Mutating a nanobody against a Halomonas SCP-2 family sterol carrier protein

The site on this Halomonas SCP-2 family sterol carrier protein poses a mixed chemical problem. Flexible methionines, a phenylalanine and a valine lie among threonines, asparagines and exposed backbone, so a binder has to cover greasy side chains without stranding the polar groups between them. The effect of every mutation here is inferred from predicted structures and their scoring, and neither structures nor outcomes are measured.

The target, possibly one domain of the protein, is: MTPSTLDKLQTRFDAQAASGMDEVFQFHFSDANSHYLVVKDGSLAVEEGEHDAPSVTLKMSTDTLKGVMNGEINGMTAFMTGKLKATGNVMLATKLGSLFPVG

The starting nanobody, 120 residues long, is: QVQLQESGGGLVQAGGSLRLSCAASGSSFRYLGTGWYRQAPGKQRELLASIDSRGPPEYADSVKDRFTISRDNAKNTVYLQINSLKPEDTAVYYCNSVYITARGNLEKYWGQGTQVTVSS

Predicted complex (target, then binder):
């Protein structure tokens, strides 16, 4: 089941912040099917499943994703407490705030 | 490699205050933030307060009225001011700082801890 938080990603997406990017953000959820974001040349695609070569992989629950995207959970705190794990090009994960600004 | 050293603990009467310090040394790529934790005997380690380079500090509900986290960037030191201490605050207090390494990995570094003992 696609979380409603992922629907909000499409709405929040800042195409200008994504200009020149060609990256894949893989999400592994503890309580939902995996999804990945393809961010390319100012465009966003949200797909269910596993990408063959993600740029960064993020592991968390859907509640953690919702909290982080709504600004209710600091992403650093989520990492510190083990609610969020990141592998690959982790610097890309720090760009998620600019790609999906809290409105 | 980053090394963290806590200091400022000790024995204090109930109602008293201490200022704990977490001083960082060594080299790393990029500092992201610090959390202060405590662990009482037989209990799990709990996060009390956190601060990162951009947002406001965050606190656990149990301590938000009594504890204040702050950072001195020039000294690479994070402080935890702990006021109105109670015997149940007795624990070893740890800091944990997070960095992004040159290879792009998130790394957590822990200090060795500083004992806080609150007598009634």
């Amino acid at each position: 089941m696609t979380p409603s938080t992922l629907d909000k990603l499409q709405t929040r997406f800042d195409a200008q912040a994504a200009s020149g990017m060609d990256e894949v953000f893989q999400f592994h959820f503890s309580d939902a099917n995996s999804h990945y974001l393809v961010v390319k040349d100012g465009s966003l695609a949200v797909e269910e499943g596993e990408h063959d070569a993600p740029s960064v992989t993020l592991k968390m629950s859907t509640d953690t994703l919702k909290g982080v995207m709504n600004g209710e959970i600091n992403g650093m705190t989520a990492f510190m407490t083990g609610k969020l794990k990141a592998t690959g090009n982790v610097m890309l994960a720090t760009k998620l705030g600019s790609l999906f600004p809290v409105g | 490699q980053v090394q963290l050293q806590e200091s400022g603990g000790g024995l204090v009467q109930a109602g008293g205050s201490l200022r704990l310090s977490c001083a960082a040394s060594g080299s790393s790529f990029r500092y992201l933030g610090t959390g202060w934790y405590r662990q009482a005997p037989g209990k799990q380690r709990e996060l009390l307060a956190s601060i990162d380079s951009r947002g406001p500090p965050e606190y656990a509900d149990s301590v938000k009225d009594r504890f204040t986290i702050s950072r001195d960037n020039a000294k690479n030191t994070v402080y935890l001011q702990i006021n109105s201490l109670k015997p149940e605050d007795t624990a070893v207090y740890y800091c944990n700082s997070v960095y992004i390494t040159a290879r792009g990995n998130l790394e957590k570094y822990w200090g060795q801890g500083t004992q806080v003992t609150v007598s009634s």

Numbering is sequential along each chain rather than by an antibody scheme. Each mutant is made from and compared with the template, the best design so far. All mutations are in the binder.

The first mutant carries G33Y, T34I, S50H and E58T, and it ranks lower. In the template, binder Ser50 and Glu58 in CDR2 both hydrogen-bond to target Thr77, while Gly33 and Thr34 in CDR1 graze target Met76 and Met80. The mutant has no reliable pose. Changing both partners of Thr77 may remove a polar anchor, though the bulkier CDR1 could also be responsible.

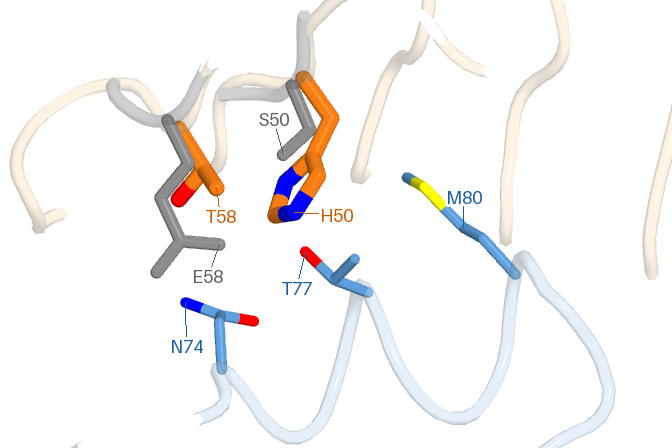
S50H and E58T near target Asn74, Thr77 and Met80, laid onto the template's pose, with old side chains gray, new ones orange and target residues blue. The close-ups each come from a single predicted structure, whose polar contacts are dashed; the text goes by what most predictions agree on, which may be fewer bonds.

With L32F and E58D, predicted binding is improved, and this mutant becomes the template. Leu32 in CDR1 lay against target Met76, whereas Phe32 also reaches Met91 and Thr94, plausibly because a broad ring can bridge the two methionines. The shorter Asp58 keeps the hydrogen bond to Thr77 and adds contact with target Asn74. Binder Leu47 and Asn96 come to rest on target Thr77 and Met80 respectively, while binder Asp52 loses its bond to Asn74.

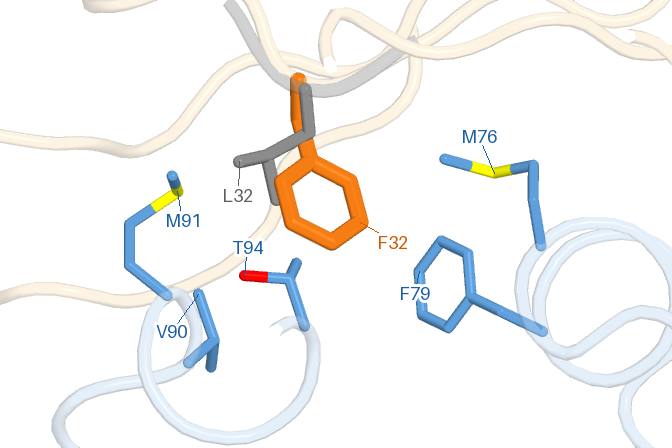
L32F among target Met76, Phe79, Val90, Met91 and Thr94, with the old binder laid onto the new pose.

Combining G33A, S50R, R54L and G104D gives a mutant that ranks far lower and cannot be placed with confidence. Three of these positions only brushed the target, but Ser50 bonded to target Thr77. A long, charged arginine is probably a poor substitute for that small hydroxyl.

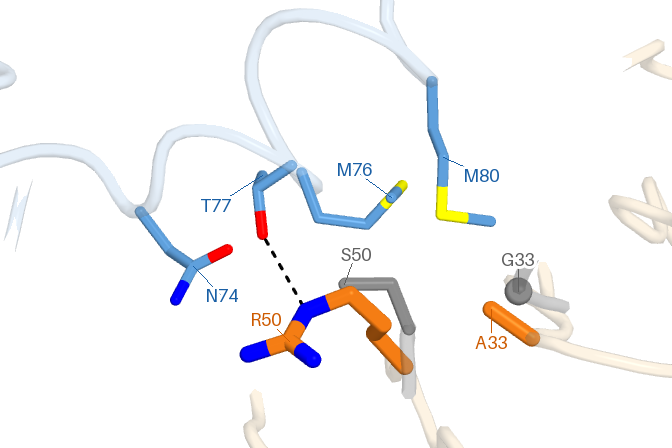
S50R and G33A near target Asn74, Met76, Thr77 and Met80.

Predicted affinity decreases sharply with G35K, R54L, N96L and L106V. Binder Gly35 and Asn96 sat by target Met80, and Leu106 in CDR3 covered target Phe79 and Val90. No dependable pose remains to inspect, but lysine could crowd Met80 with a charged chain, and valine changes the shape presented to Phe79.

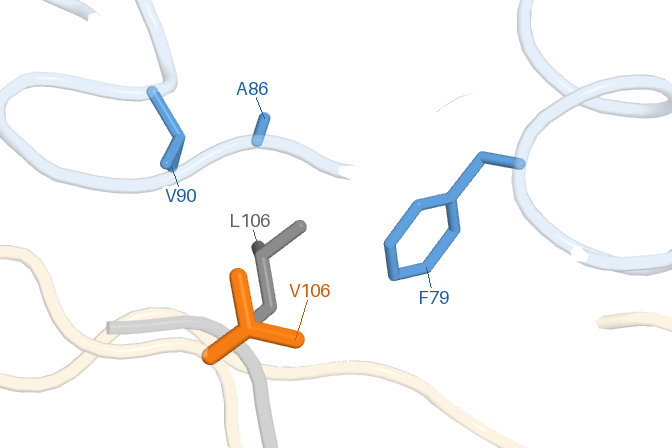
L106V near target Phe79, Ala86 and Val90, laid onto the template's pose.

The mutant with F32W, R54L, I100L and G104E is far inferior by the score, and its placement is uncertain. Binder Phe32 and Ile100 both lay on target Met91, with Ile100 also on Val90. Tryptophan and leucine stay hydrophobic, so shape may be the trouble, or perhaps the new charge near target Gly88. R54L recurs in these losses but is never tested alone.

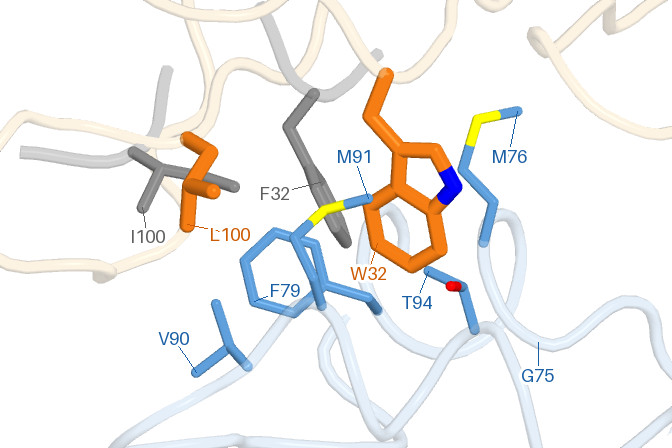
F32W and I100L near target Met76, Phe79, Val90, Met91 and Thr94.

R30K, D58K, I100Y and L106S together leave predicted binding greatly reduced, with no trustworthy pose. Lysine reverses the charge of Asp58, the partner of target Thr77, and serine removes much of the hydrocarbon that covered target Phe79 and Val90. Either is a plausible cause, as is a larger ring beside target Met91.

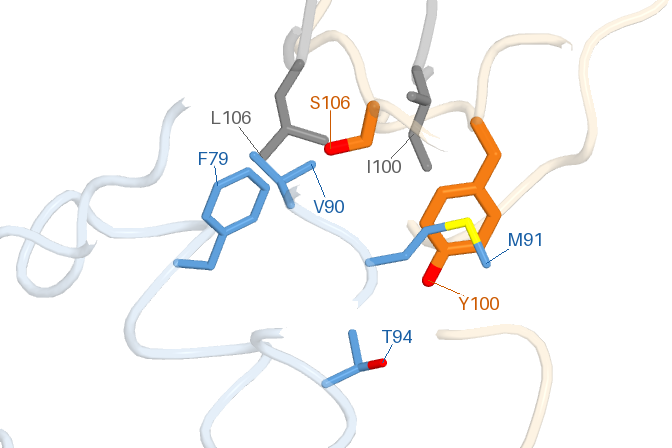
I100Y and L106S near target Phe79, Val90, Met91 and Thr94.

A mutant bearing G33V, T34R, G35F and G104N ranks far lower, and the model finds no settled arrangement for it. The original residues made only glancing contact, the CDR1 trio with target Met76 or Met80, and Gly104 with target Gly88 and Val90. Three are glycines, which may matter for the room or backbone freedom they provide.

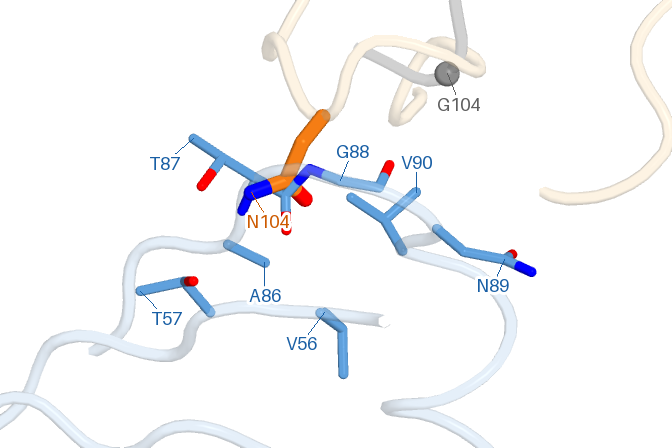
G104N near target Ala86, Thr87, Gly88, Asn89 and Val90, laid onto the template's pose.

R54Y with L106P is superior by the score, and both mutations pass into the template. Arg54 in CDR2 hardly met target Met91, but Tyr54 lays a flat ring against Met91 and Thr94. Pro106 keeps the contacts with target Phe79 and Val90 and may stiffen CDR3. Binder Phe32 now reaches Val90, and binder Lys108 bonds to the backbone of Phe79, although binder Tyr37 and Asn96 lose their packing on target Met80.

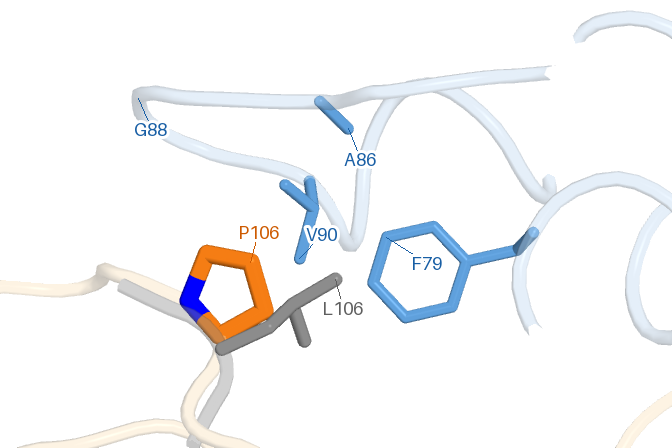
L106P beside target Phe79, Ala86, Gly88 and Val90.

Pairing N105Y with the reversion P106L reduces predicted binding. Asn105 in CDR3 hydrogen-bonded to the backbone of target Gly88, whereas Tyr105 finds no lasting contact. Leu106 still covers Phe79 and Val90, and the Tyr37 and Asn96 contacts with Met80 return, but Lys108 loses its backbone bond. The two missing hydrogen bonds may outweigh the recovered packing.

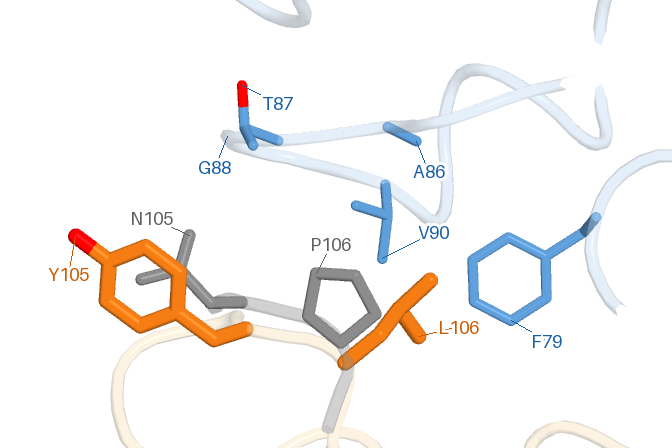
P106L and N105Y near target Phe79, Ala86, Thr87, Gly88 and Val90.

Predicted affinity increases with P56K and K108H, which are carried forward. Lys56 in CDR2 only skims target Asn74, as the proline did. His108 in CDR3 stays against target Phe79 but lacks the lysine's backbone bond, and binder Tyr54 slips off target Met91. A histidine ring may suit an aromatic neighbor, but the contacts do not explain the gain.

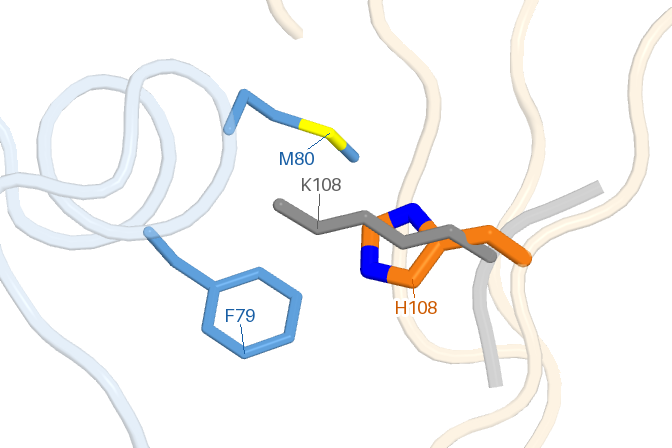
K108H beside target Phe79 and Met80.

The combination F29G, R30T, I100H and N105G ranks higher and becomes the template. Position 29 has no consistent contact before or after, and Thr30 lies on target Met91 as the arginine did. His100 keeps the isoleucine's contacts with target Val90 and Met91 and adds Asn89, a mixed surface that may suit a polar ring. Asn105 had come to only graze target Gly88, whereas Gly105 bonds to it backbone to backbone, and binder Pro106 gains target Ala86. Glycine may let CDR3 approach more closely, though the credit belongs to the set.

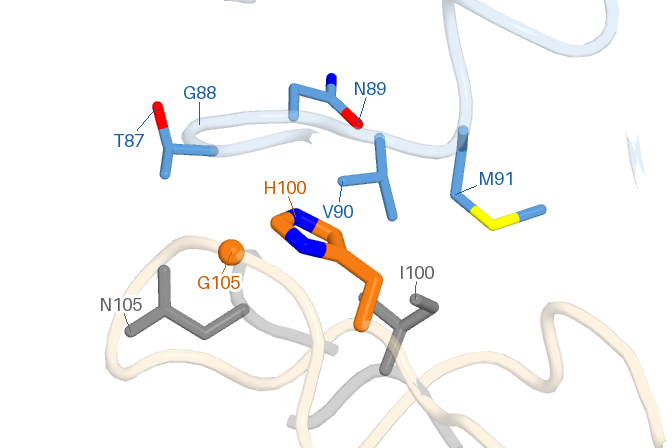
I100H and N105G near target Thr87, Gly88, Asn89, Val90 and Met91.

S53F plus G105D is inferior by the score. Ser53 in CDR2 lightly touched target Met91 and Thr94, while Phe53 makes no steady use of its ring. Asp105 still bonds to the backbone of target Gly88, but the pairing of the two backbones is gone, and binder Thr30 leaves Met91. Both mutations appear to add bulk without adding useful contact.

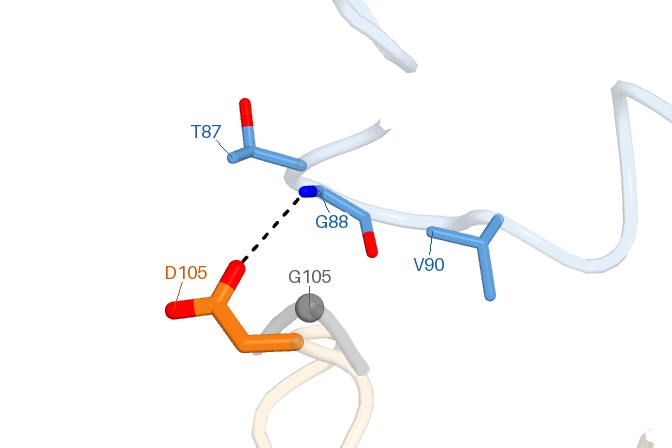
G105D near target Thr87, Gly88 and Val90.

With T30Y and G35F, predicted affinity decreases steeply and the pose becomes unreliable. Binder Thr30 rested on target Met91, and Gly35 just reached target Met80. A ring at 35 may fill the space that the methionine needs, although Tyr30 cannot be ruled out as the cause.

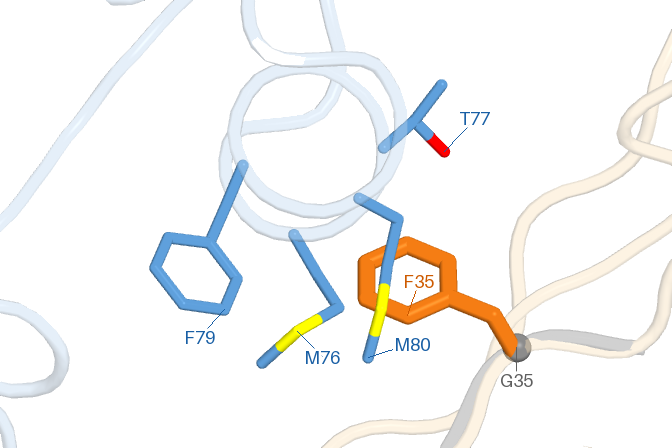
G35F near target Met76, Thr77, Phe79 and Met80, laid onto the template's pose.

The mutant carrying S53P and P106R ranks far lower and has no well-defined pose. Pro106 fitted against target Phe79, Ala86 and Val90, a nonpolar patch that probably suits a charged arginine poorly. Proline at 53, where serine grazed target Met91 and Thr94, could also distort CDR2.

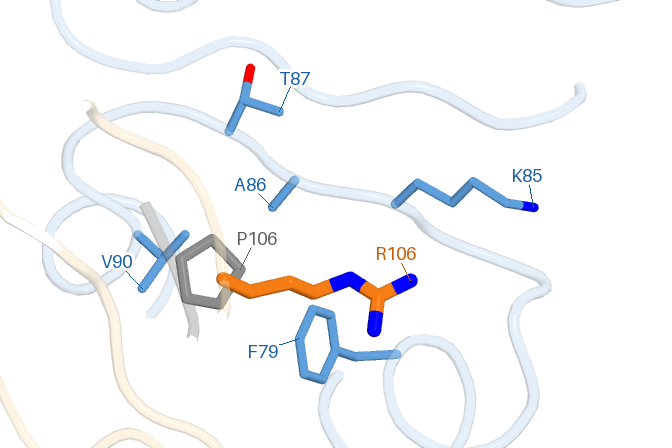
P106R near target Phe79, Lys85, Ala86, Thr87 and Val90, laid onto the template's pose.

Predicted binding is strongly reduced by D58E and V98Q, and no convincing complex forms in the model. Asp58 contacted target Asn74 and Thr77, but glutamate also bonded to Thr77 in the starting design. Suspicion therefore falls more on Gln98, which puts a polar amide where a CDR3 valine lay against target Phe79 and Met80.

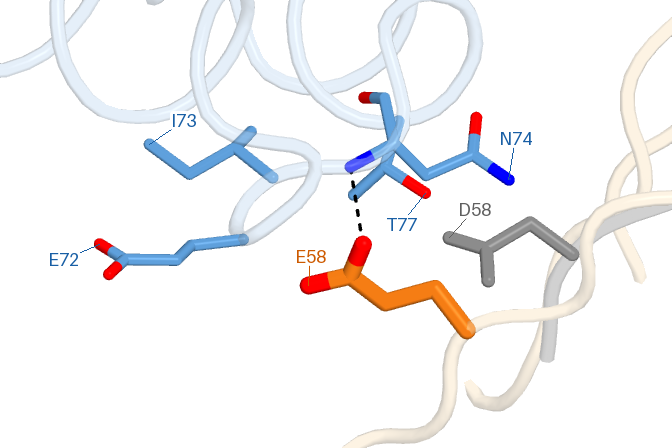
D58E near target Glu72, Ile73, Asn74 and Thr77.

G35V with V98Y is far inferior by the score, with the pose left in doubt. Binder Gly35 and Val98 both faced target Met80, and Val98 also met Phe79. Enlarging both probably overfills this space, and every mutant that replaces either residue loses heavily.

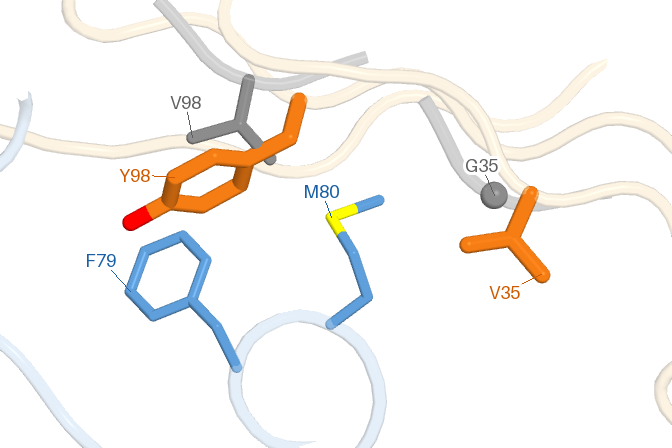
V98Y and G35V beside target Phe79 and Met80.

S50Q and D52L together rank far lower, without a credible pose. Ser50 hydrogen-bonded to target Thr77, and Asp52 lay against target Met76. Leucine looks a reasonable neighbor for methionine, but the aspartate may help shape CDR2, and glutamine may be too long to take over the serine's bond.

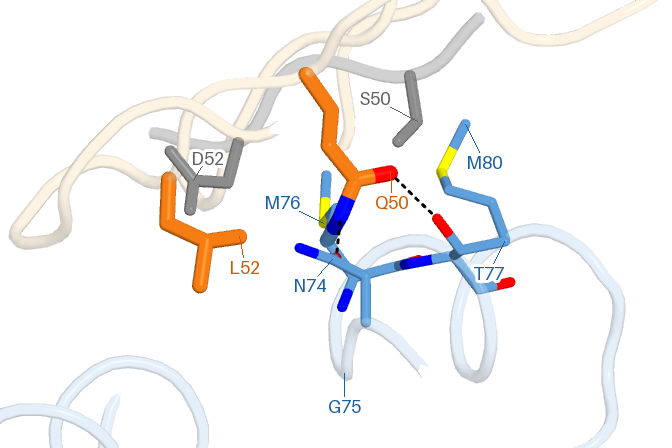
S50Q and D52L near target Asn74, Met76, Thr77 and Met80.

The best design overall is the mutant made with F29G, R30T, I100H and N105G, which inherits L32F, E58D, R54Y, L106P, P56K and K108H. It ranks far higher than the start, and its predicted interface is confident.

Its sequence is: QVQLQESGGGLVQAGGSLRLSCAASGSSGTYFGTGWYRQAPGKQRELLASIDSYGKPDYADSVKDRFTISRDNAKNTVYLQINSLKPEDTAVYYCNSVYHTARGGPEHYWGQGTQVTVSS

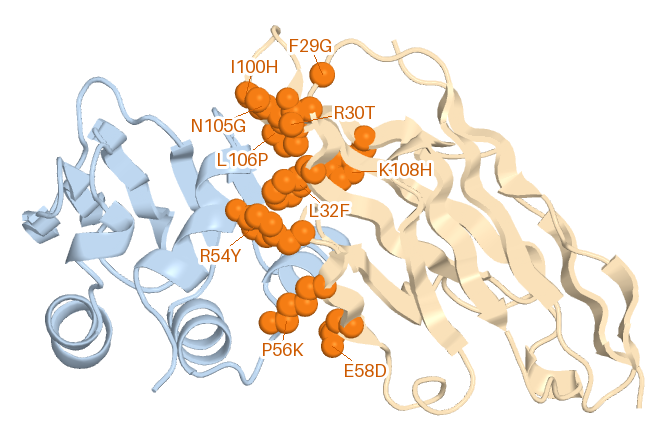
The final complex, with the target pale blue, the binder pale orange and side chains that differ from the start as orange spheres.

The predictions favor a binder that covers the target's hydrophobic helical surface with closely fitted side chains. Binder Phe32 spans target Met76, Phe79, Val90, Met91 and Thr94. A compact Val98 serves Phe79 and Met80, a nonpolar Pro106 covers Phe79, Ala86 and Val90, and histidine rings lie on Phe79 (His108) and on Asn89, Val90 and Met91 (His100). Binder Thr30 adds packing on Met91, Asp52 on Met76, and framework Leu47 on Thr77, Met80 and Thr81.

Around this core, the favored polar partners are a small hydroxyl at 50 and a short acid at 58 for target Thr77, Tyr54 for Thr94, framework Tyr37 for the backbone of Met80, and a glycine at 105 whose backbone pairs with Gly88. The predictions disfavor larger residues at binder Gly33, Gly35, Ser50 and Gly104, a polar or bulky replacement for Val98, and serine or arginine at 106. Because the mutations always come in groups, these preferences are inferences about single positions, and lightly touching glycines deserve as much caution as the obvious contacts.